How does a binder grip a surface where hydrophobic side chains lie among acids, bases and exposed backbone? The nonpolar patches need covering without burying a charge that has no partner. That is the problem posed here by a twin-arginine translocation signal domain-containing protein from Halobellus, and the binder is a nanobody. All structures and changes in binding described here are computed, and none is measured.

Target: MSRNHTPTRSELTRRRLLGAAAAGVSVGVAGCGAALDDAETTATVELSGIPNGLQRYRCTLSQDGEEPITAVDPVLVDGNEFQVVNGGVDSASVVVRAADLSGSVGAAEEPQVVFTVTFGGAVAPADVDLSVGVADDDGGASIPRDRWSVDVSEG

Starting nanobody: QVQLVESGGRLVQTGGSLRLSCAASGDTFGIFFMGWFRQAPGKEREFVAAIDLEYGWLYYADSVAGRFTISRDNAKNTVALQMNSLKPEDTAIYYCAAEAYTESGKYEKYWGQGTQVTVSS

Computed backbone of the complex, before any changes:
Amino acid sequence: MSRNHTPTRSELTRRRLLGAAAAGVSVGVAGCGAALDDAETTATVELSGIPNGLQRYRCTLSQDGEEPITAVDPVLVDGNEFQVVNGGVDSASVVVRAADLSGSVGAAEEPQVVFTVTFGGAVAPADVDLSVGVADDDGGASIPRDRWSVDVSEG
Amino acid sequence: QVQLVESGGRLVQTGGSLRLSCAASGDTFGIFFMGWFRQAPGKEREFVAAIDLEYGWLYYADSVAGRFTISRDNAKNTVALQMNSLKPEDTAIYYCAAEAYTESGKYEKYWGQGTQVTVSS
């Protein structure tokens, strides 16, 4: 399913079209015309590497604004092993946790996407905060906070 | 170093209830997860439920969520699985499992011998 959505650009056009109208990512004729307020924002939570794997994590992803979350998607640990435990869809923040109970997540030196959070509108990167409460590797050691990052992009 | 003994498996009718128990003995202080897996004839072992003993987090397979409840009793080093609204597809050998950290920073997984649950039509 495609949506009509167009990102917006100029200063005068943006002022005239600062409505809360929503539009999705593009299809052929698609675009929000001049509506900026329809852009989705995706926060992508990453680990720079997991040289000793990943056993479990608990994270809070939050924003300063009021844009509602429209999706929370696990990547590294999914299915029954990933849970939204507070907030999530229709809220401005989410608490997630996961545990690799099946042992499906092995060691990797390259960056890994852990989960993503999609907001229904524009969210500035500076307004997004990631808090890592638990992050344990397969040996039971804590994964340092500086390995975690959030990439915020508009879709 | 950790011994796991399951009990409580038996034959029950569809819609019935059953409580399984798993007692851990030996060096139990390093255990951080306990839970249940099951294996039906001709199928691979599958996850059922687990409890994170350090943080108290509960996990359930979708197929049992809302029907099964895992619980612990710290005084007895025992984990229990309360199974309600049982269905024929719940028929399996149920295995207790535990994961523990060792002092060397490696973790190990332990399995019980299994207890048979049979749900008749």

Residues are numbered sequentially along each chain, without an antibody scheme. Each step mutates the working design, the best so far, and is compared with it.

The binder's Phe33, in CDR1, rests on target Ala99 and Leu101. Does F33K send binding up, down or nowhere?

Result: Down, steeply, in the prediction, and no reliable pose emerges. A charge is probably costly on this hydrophobic patch. Phe33 stays.

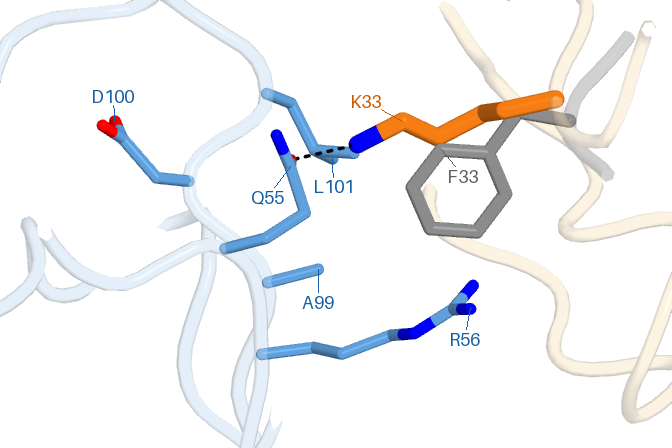
F33K near target Ala99 and Leu101, with the old side chain gray, the new one orange and target residues blue. In every panel, a dashed line is a polar contact in that particular model; the text goes by what most predictions agree on, which may be fewer bonds.

In CDR2, Tyr59 lies against target Gln83, Ala99 and Leu101. True or false: Y59H would cost some binding?

Result: True, the predicted loss is large, and the complex cannot be placed with confidence. Histidine may be too short to span this surface. Tyr59 stays.

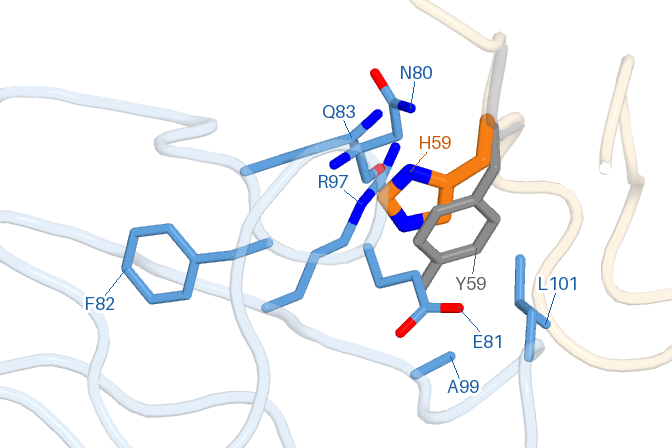
Y59H laid onto the earlier design's pose, near target Gln83, Ala99 and Leu101.

Tyr107 of CDR3 leans on target Asp138. What does Y107S do to binding?

Result: It enhances predicted binding and enters the working design. Ser107 hydrogen-bonds to target Gln55 and pairs backbones with Asp138, while binder Gly105 gains bonds to target Asn52 and Gly139. Removing the ring probably lets the loop settle closer.

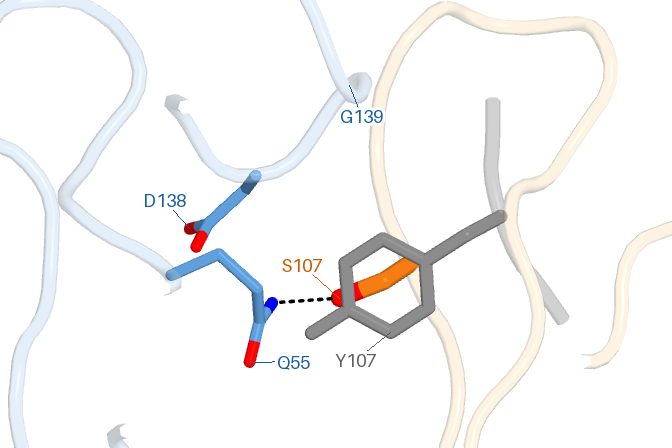
Y107S with target Gln55, Asp138 and Gly139.

Tyr59 now touches target Ala98 as well as Gln83, Ala99 and Leu101. Does binding survive Y59H in this background?

Result: No, it is predicted to weaken severely, again without a trustworthy pose. The altered CDR3 does not compensate, so tyrosine remains.

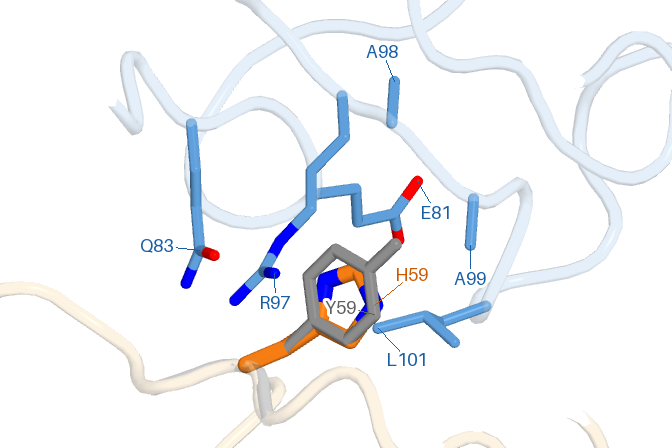
Y59H laid onto the earlier design's pose, near target Gln83, Ala98, Ala99 and Leu101.

The backbone of Gly105, in CDR3, bonds to target Asn52 and Gly139. Is binding up, down or flat with G105Q?

Result: Flat, as modelled. Both bonds persist, as they need no particular side chain. The mutation is not kept.

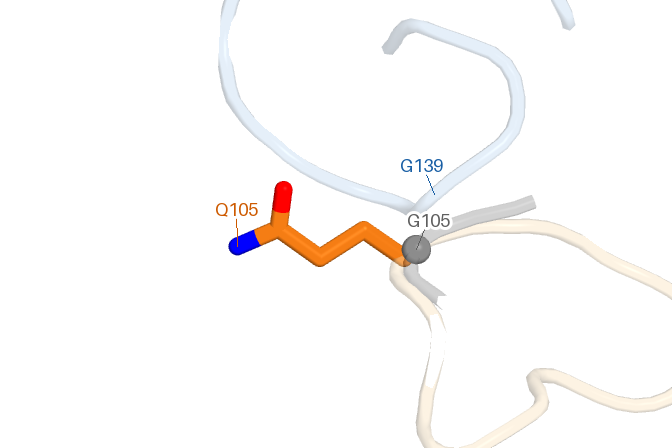
G105Q beside target Gly139.

True or false: G105H, at the same glycine bonded to target Asn52 and Gly139, would cost binding?

Result: False; predicted binding is retained. His105 loses both bonds and only grazes Gly139, while binder Glu54 gains packing on target Arg56. Those bonds seem dispensable, but without a gain, glycine stays.

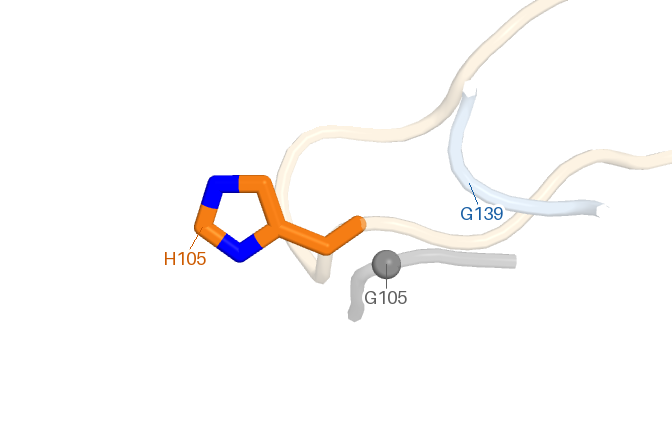
G105H beside target Gly139.

Phe32 of CDR1 sits against target Gln55. How does F32Y affect binding?

Result: It impairs predicted binding and is dropped. Tyr32 adds a hydrogen bond to Gln55, but binder Ser107 loses its own, and Gly105 releases target Asn52. The hydroxyl may compete with CDR3 for the glutamine.

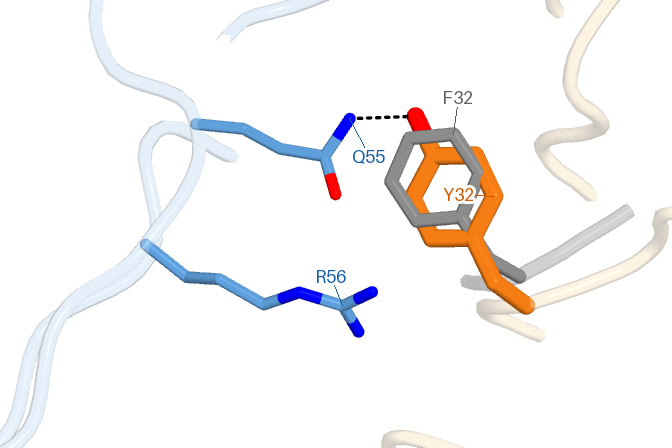
F32Y with target Gln55 and Arg56.

Glu99 of CDR3 hydrogen-bonds to target Gln55. Does binding survive the charge reversal E99R?

Result: Yes, it is predicted to improve, and the mutation is kept. Arg99 forms a salt bridge with target Asp138, bonds to the Asp100 backbone and touches Gly103. Binder Tyr101 switches from target Arg56 to Gln55. Removing an acid near two target aspartates plausibly relieves repulsion.

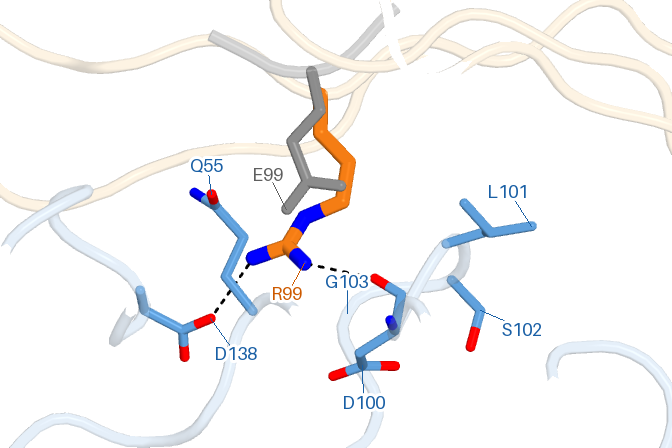
E99R with target Gln55, Asp100, Gly103 and Asp138.

Phe32 still contacts target Gln55. Up, down or flat for F32P?

Result: Up, by prediction, and Pro32 is carried forward. It retains the Gln55 contact, while binder Arg99 gains a salt bridge with target Asp100 and Ser107 pairs backbones with Asp138. A compact, rigid residue may steady CDR1 and leave CDR3 room.

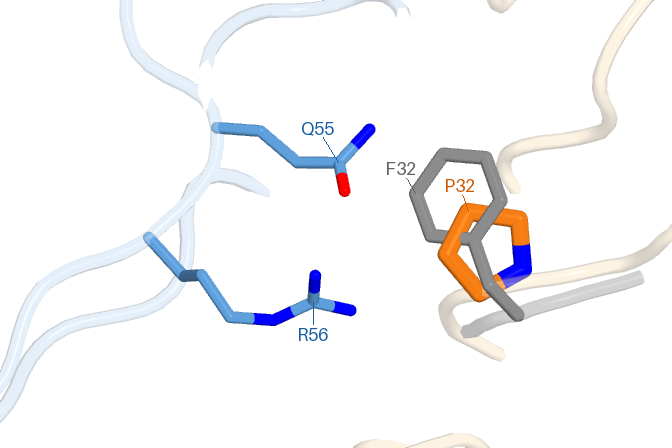
F32P with target Gln55 and Arg56.

Phe33 now spreads across target Gln55, Arg56, Ala99, Asp100 and Leu101. True or false: F33L would cost binding?

Result: False; predicted binding rises, and Leu33 joins the working design. It touches just Ala99 and Leu101, and binder Asp52 gains packing on target Arg56. Leucine seems to cover the nonpolar patch without crowding its polar rim.

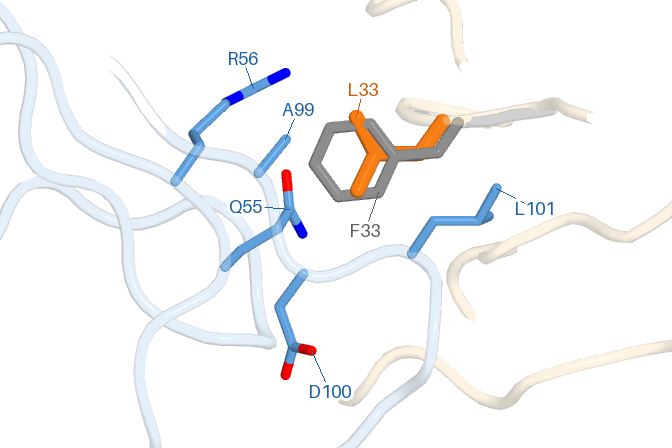
F33L with target Arg56, Ala99 and Leu101.

Tyr101 of CDR3 bonds to target Gln55 and lies over Gly139 and Gly140. What does Y101Q do?

Result: It leaves predicted binding essentially unchanged. Gln101 trades those contacts for a hydrogen bond to the Gly139 backbone, apparently an even exchange. Tyrosine stays.

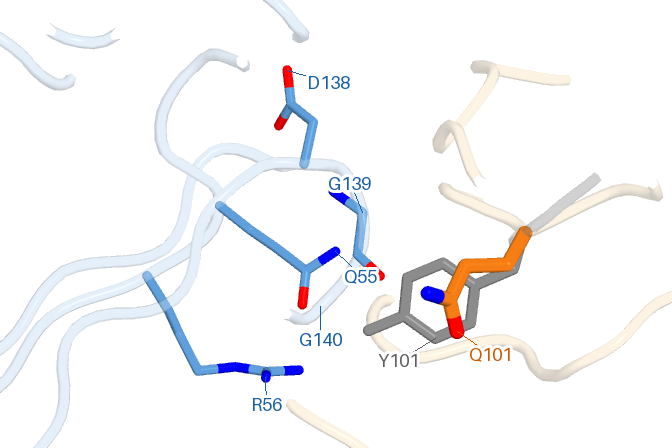
Y101Q with target Gln55, Gly139 and Gly140.

Ser107 bonds to the backbone of target Asp138 through both its hydroxyl and its own backbone. Does binding survive S107G intact?

Result: Yes, intact in the model. The backbone pairing remains, suggesting that small size matters more than the hydroxyl. The working design keeps serine.

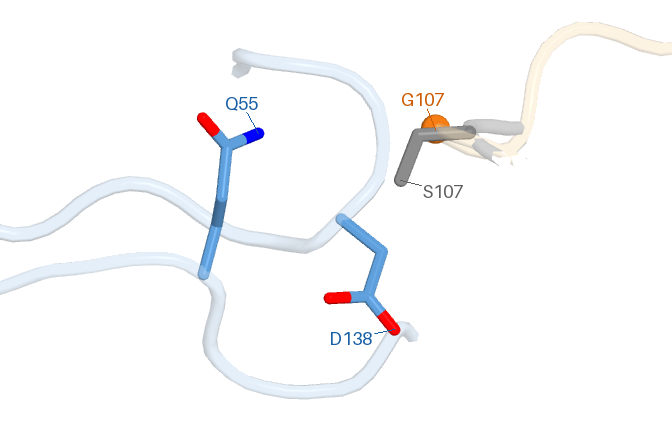
S107G with target Gln55 and Asp138.

Tyr101 still contacts target Gln55, Gly139 and Gly140. Does Y101R move binding up, down or not at all?

Result: The prediction is flat. Arg101 bonds to Gln55 and the Gly139 backbone, but nears the like charge of target Arg56. These effects may cancel, and the mutation is set aside.

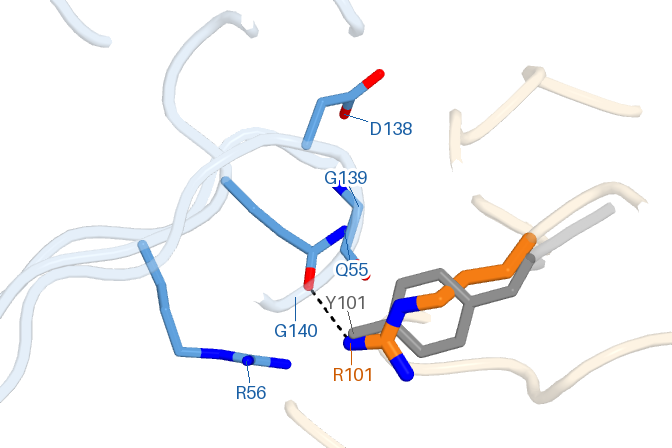
Y101R with target Gln55, Arg56 and Gly139.

Leu33 covers target Ala99 and Leu101. True or false: L33Y would give up some binding?

Result: True, binding is predicted to fall. Tyr33 reaches target Gln55 and Arg56, bonding to the Gln55 backbone, but leaves Leu101, as do binder Ala50 and Ala97. The bond probably cannot repay that lost hydrophobic packing. Leucine stays.

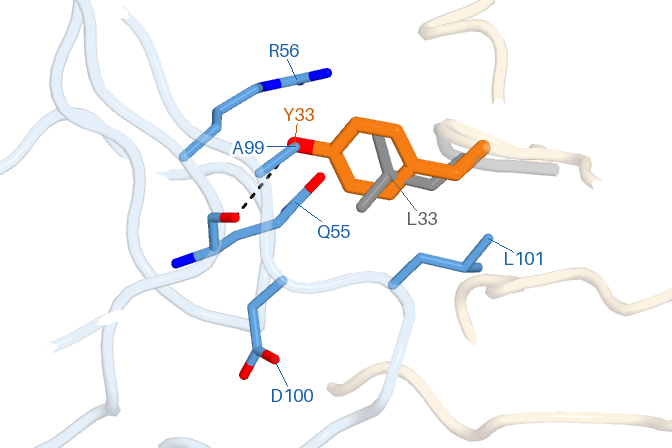
L33Y with target Gln55, Arg56, Ala99 and Leu101.

Arg99 forms salt bridges with target Asp100 and Asp138 and touches Leu101. What effect does R99L have?

Result: Predicted binding holds about level, so arginine stays. Leu99 gives up the bridges and rests on target Gln55, while binder Lys109 bonds to the Leu101 backbone. The earlier gain may therefore owe more to losing glutamate than to adding a positive charge.

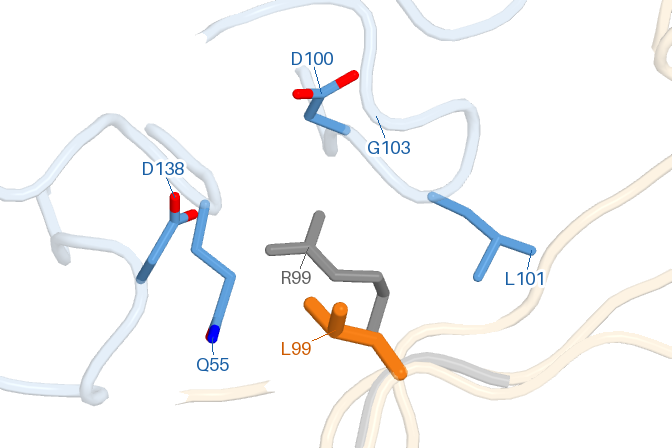
R99L with target Gln55, Asp100, Leu101 and Asp138.

Tyr59 now spans target Glu81, Gln83, Arg97, Ala98 and Ala99. Does binding survive Y59R?

Result: Yes, with no clear predicted change. Arg59 keeps the Gln83 contact and bonds to the backbone of target Asn80 and Phe82. Its reach may supply what histidine could not, although the background also differs. Tyrosine is retained.

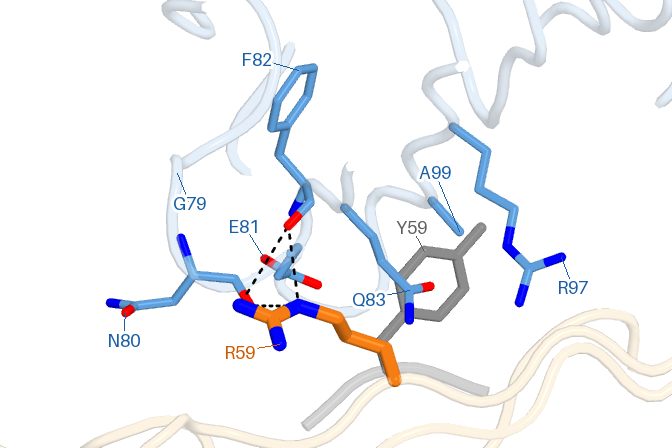
Y59R with target Asn80, Phe82 and Gln83.

Gly35 of CDR1 only brushes target Leu101. Up, down or flat for G35R?

Result: Sharply down in the prediction, and it is discarded. Arg35 contacts Leu101 and bonds to its backbone, but binder Phe37 loses that leucine as Phe47 and Tyr59 shift onto it. A bulky, charged residue probably intrudes on the space Leu101 occupies.

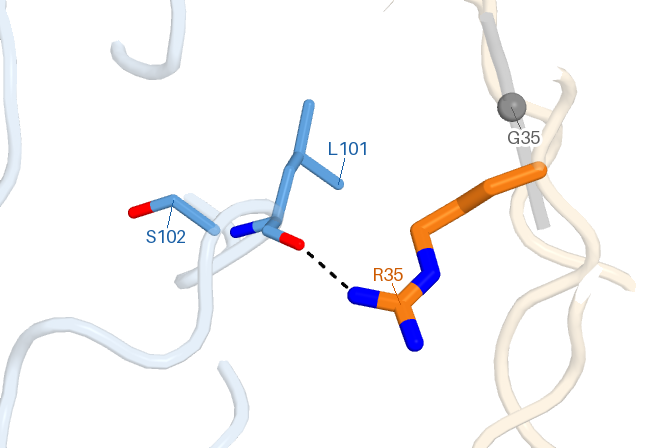
G35R with target Leu101 and Ser102.

Gly105 now makes only glancing contact with target Asp138 and Gly139. True or false: G105Q would cost binding here?

Result: False; modelled binding is about the same. Gln105 merely skims Gly139, as suits a peripheral position. Glycine stays.

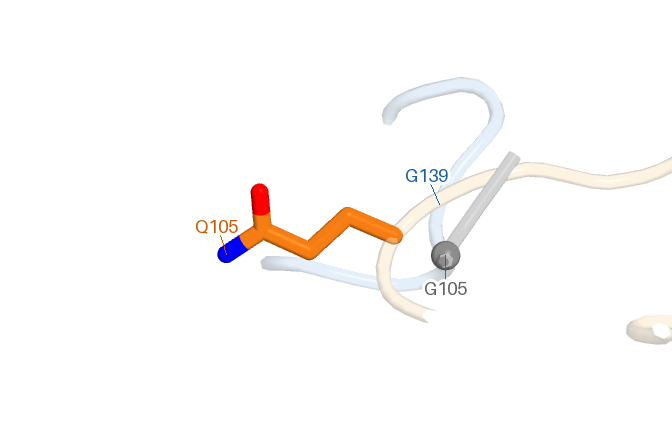
G105Q beside target Gly139.

The best design overall carries F32P/F33L/E99R/Y107S. It is predicted to bind far better than the starting nanobody, with a confidently modelled interface.

Final nanobody: QVQLVESGGRLVQTGGSLRLSCAASGDTFGIPLMGWFRQAPGKEREFVAAIDLEYGWLYYADSVAGRFTISRDNAKNTVALQMNSLKPEDTAIYYCAARAYTESGKSEKYWGQGTQVTVSS

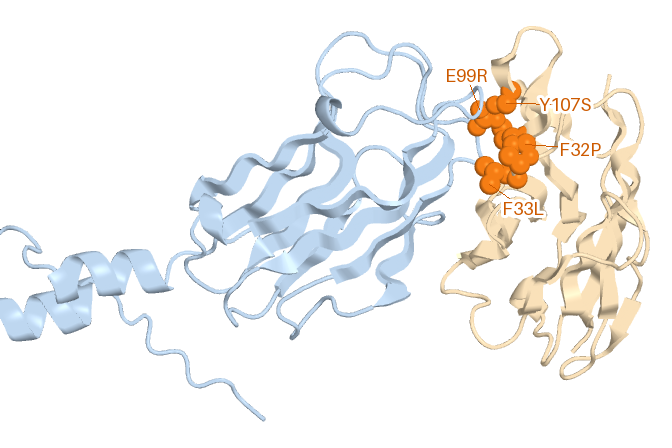
The whole final complex, with the target pale blue, the binder pale orange and side chains that differ from the start as orange spheres.

So what does this target want from a binder? The predictions chiefly favor a snug nonpolar seat for target Leu101, formed by binder Leu33, Phe37, Ala50 and Ala97, with Gly35 leaving room. Leucine does best among the residues tried at 33, and a charge at 33 or 35 is heavily penalized.

In CDR2, the models favor a long side chain at 59, tyrosine or arginine, over histidine. Binder Asp52 and Glu54 pair with target Arg56, and Tyr55 and Trp57 cover target Val134, though no step tests these positions.

Near target Gln55 and the Asp138 loop, the predictions prefer proline to an aromatic ring at binder position 32, serine or glycine at 107, and arginine or leucine over glutamate at 99. Positions 101 and 105 tolerate varied side chains. Above all, they disfavor buying an extra hydrogen bond at the price of the packing around target Leu101.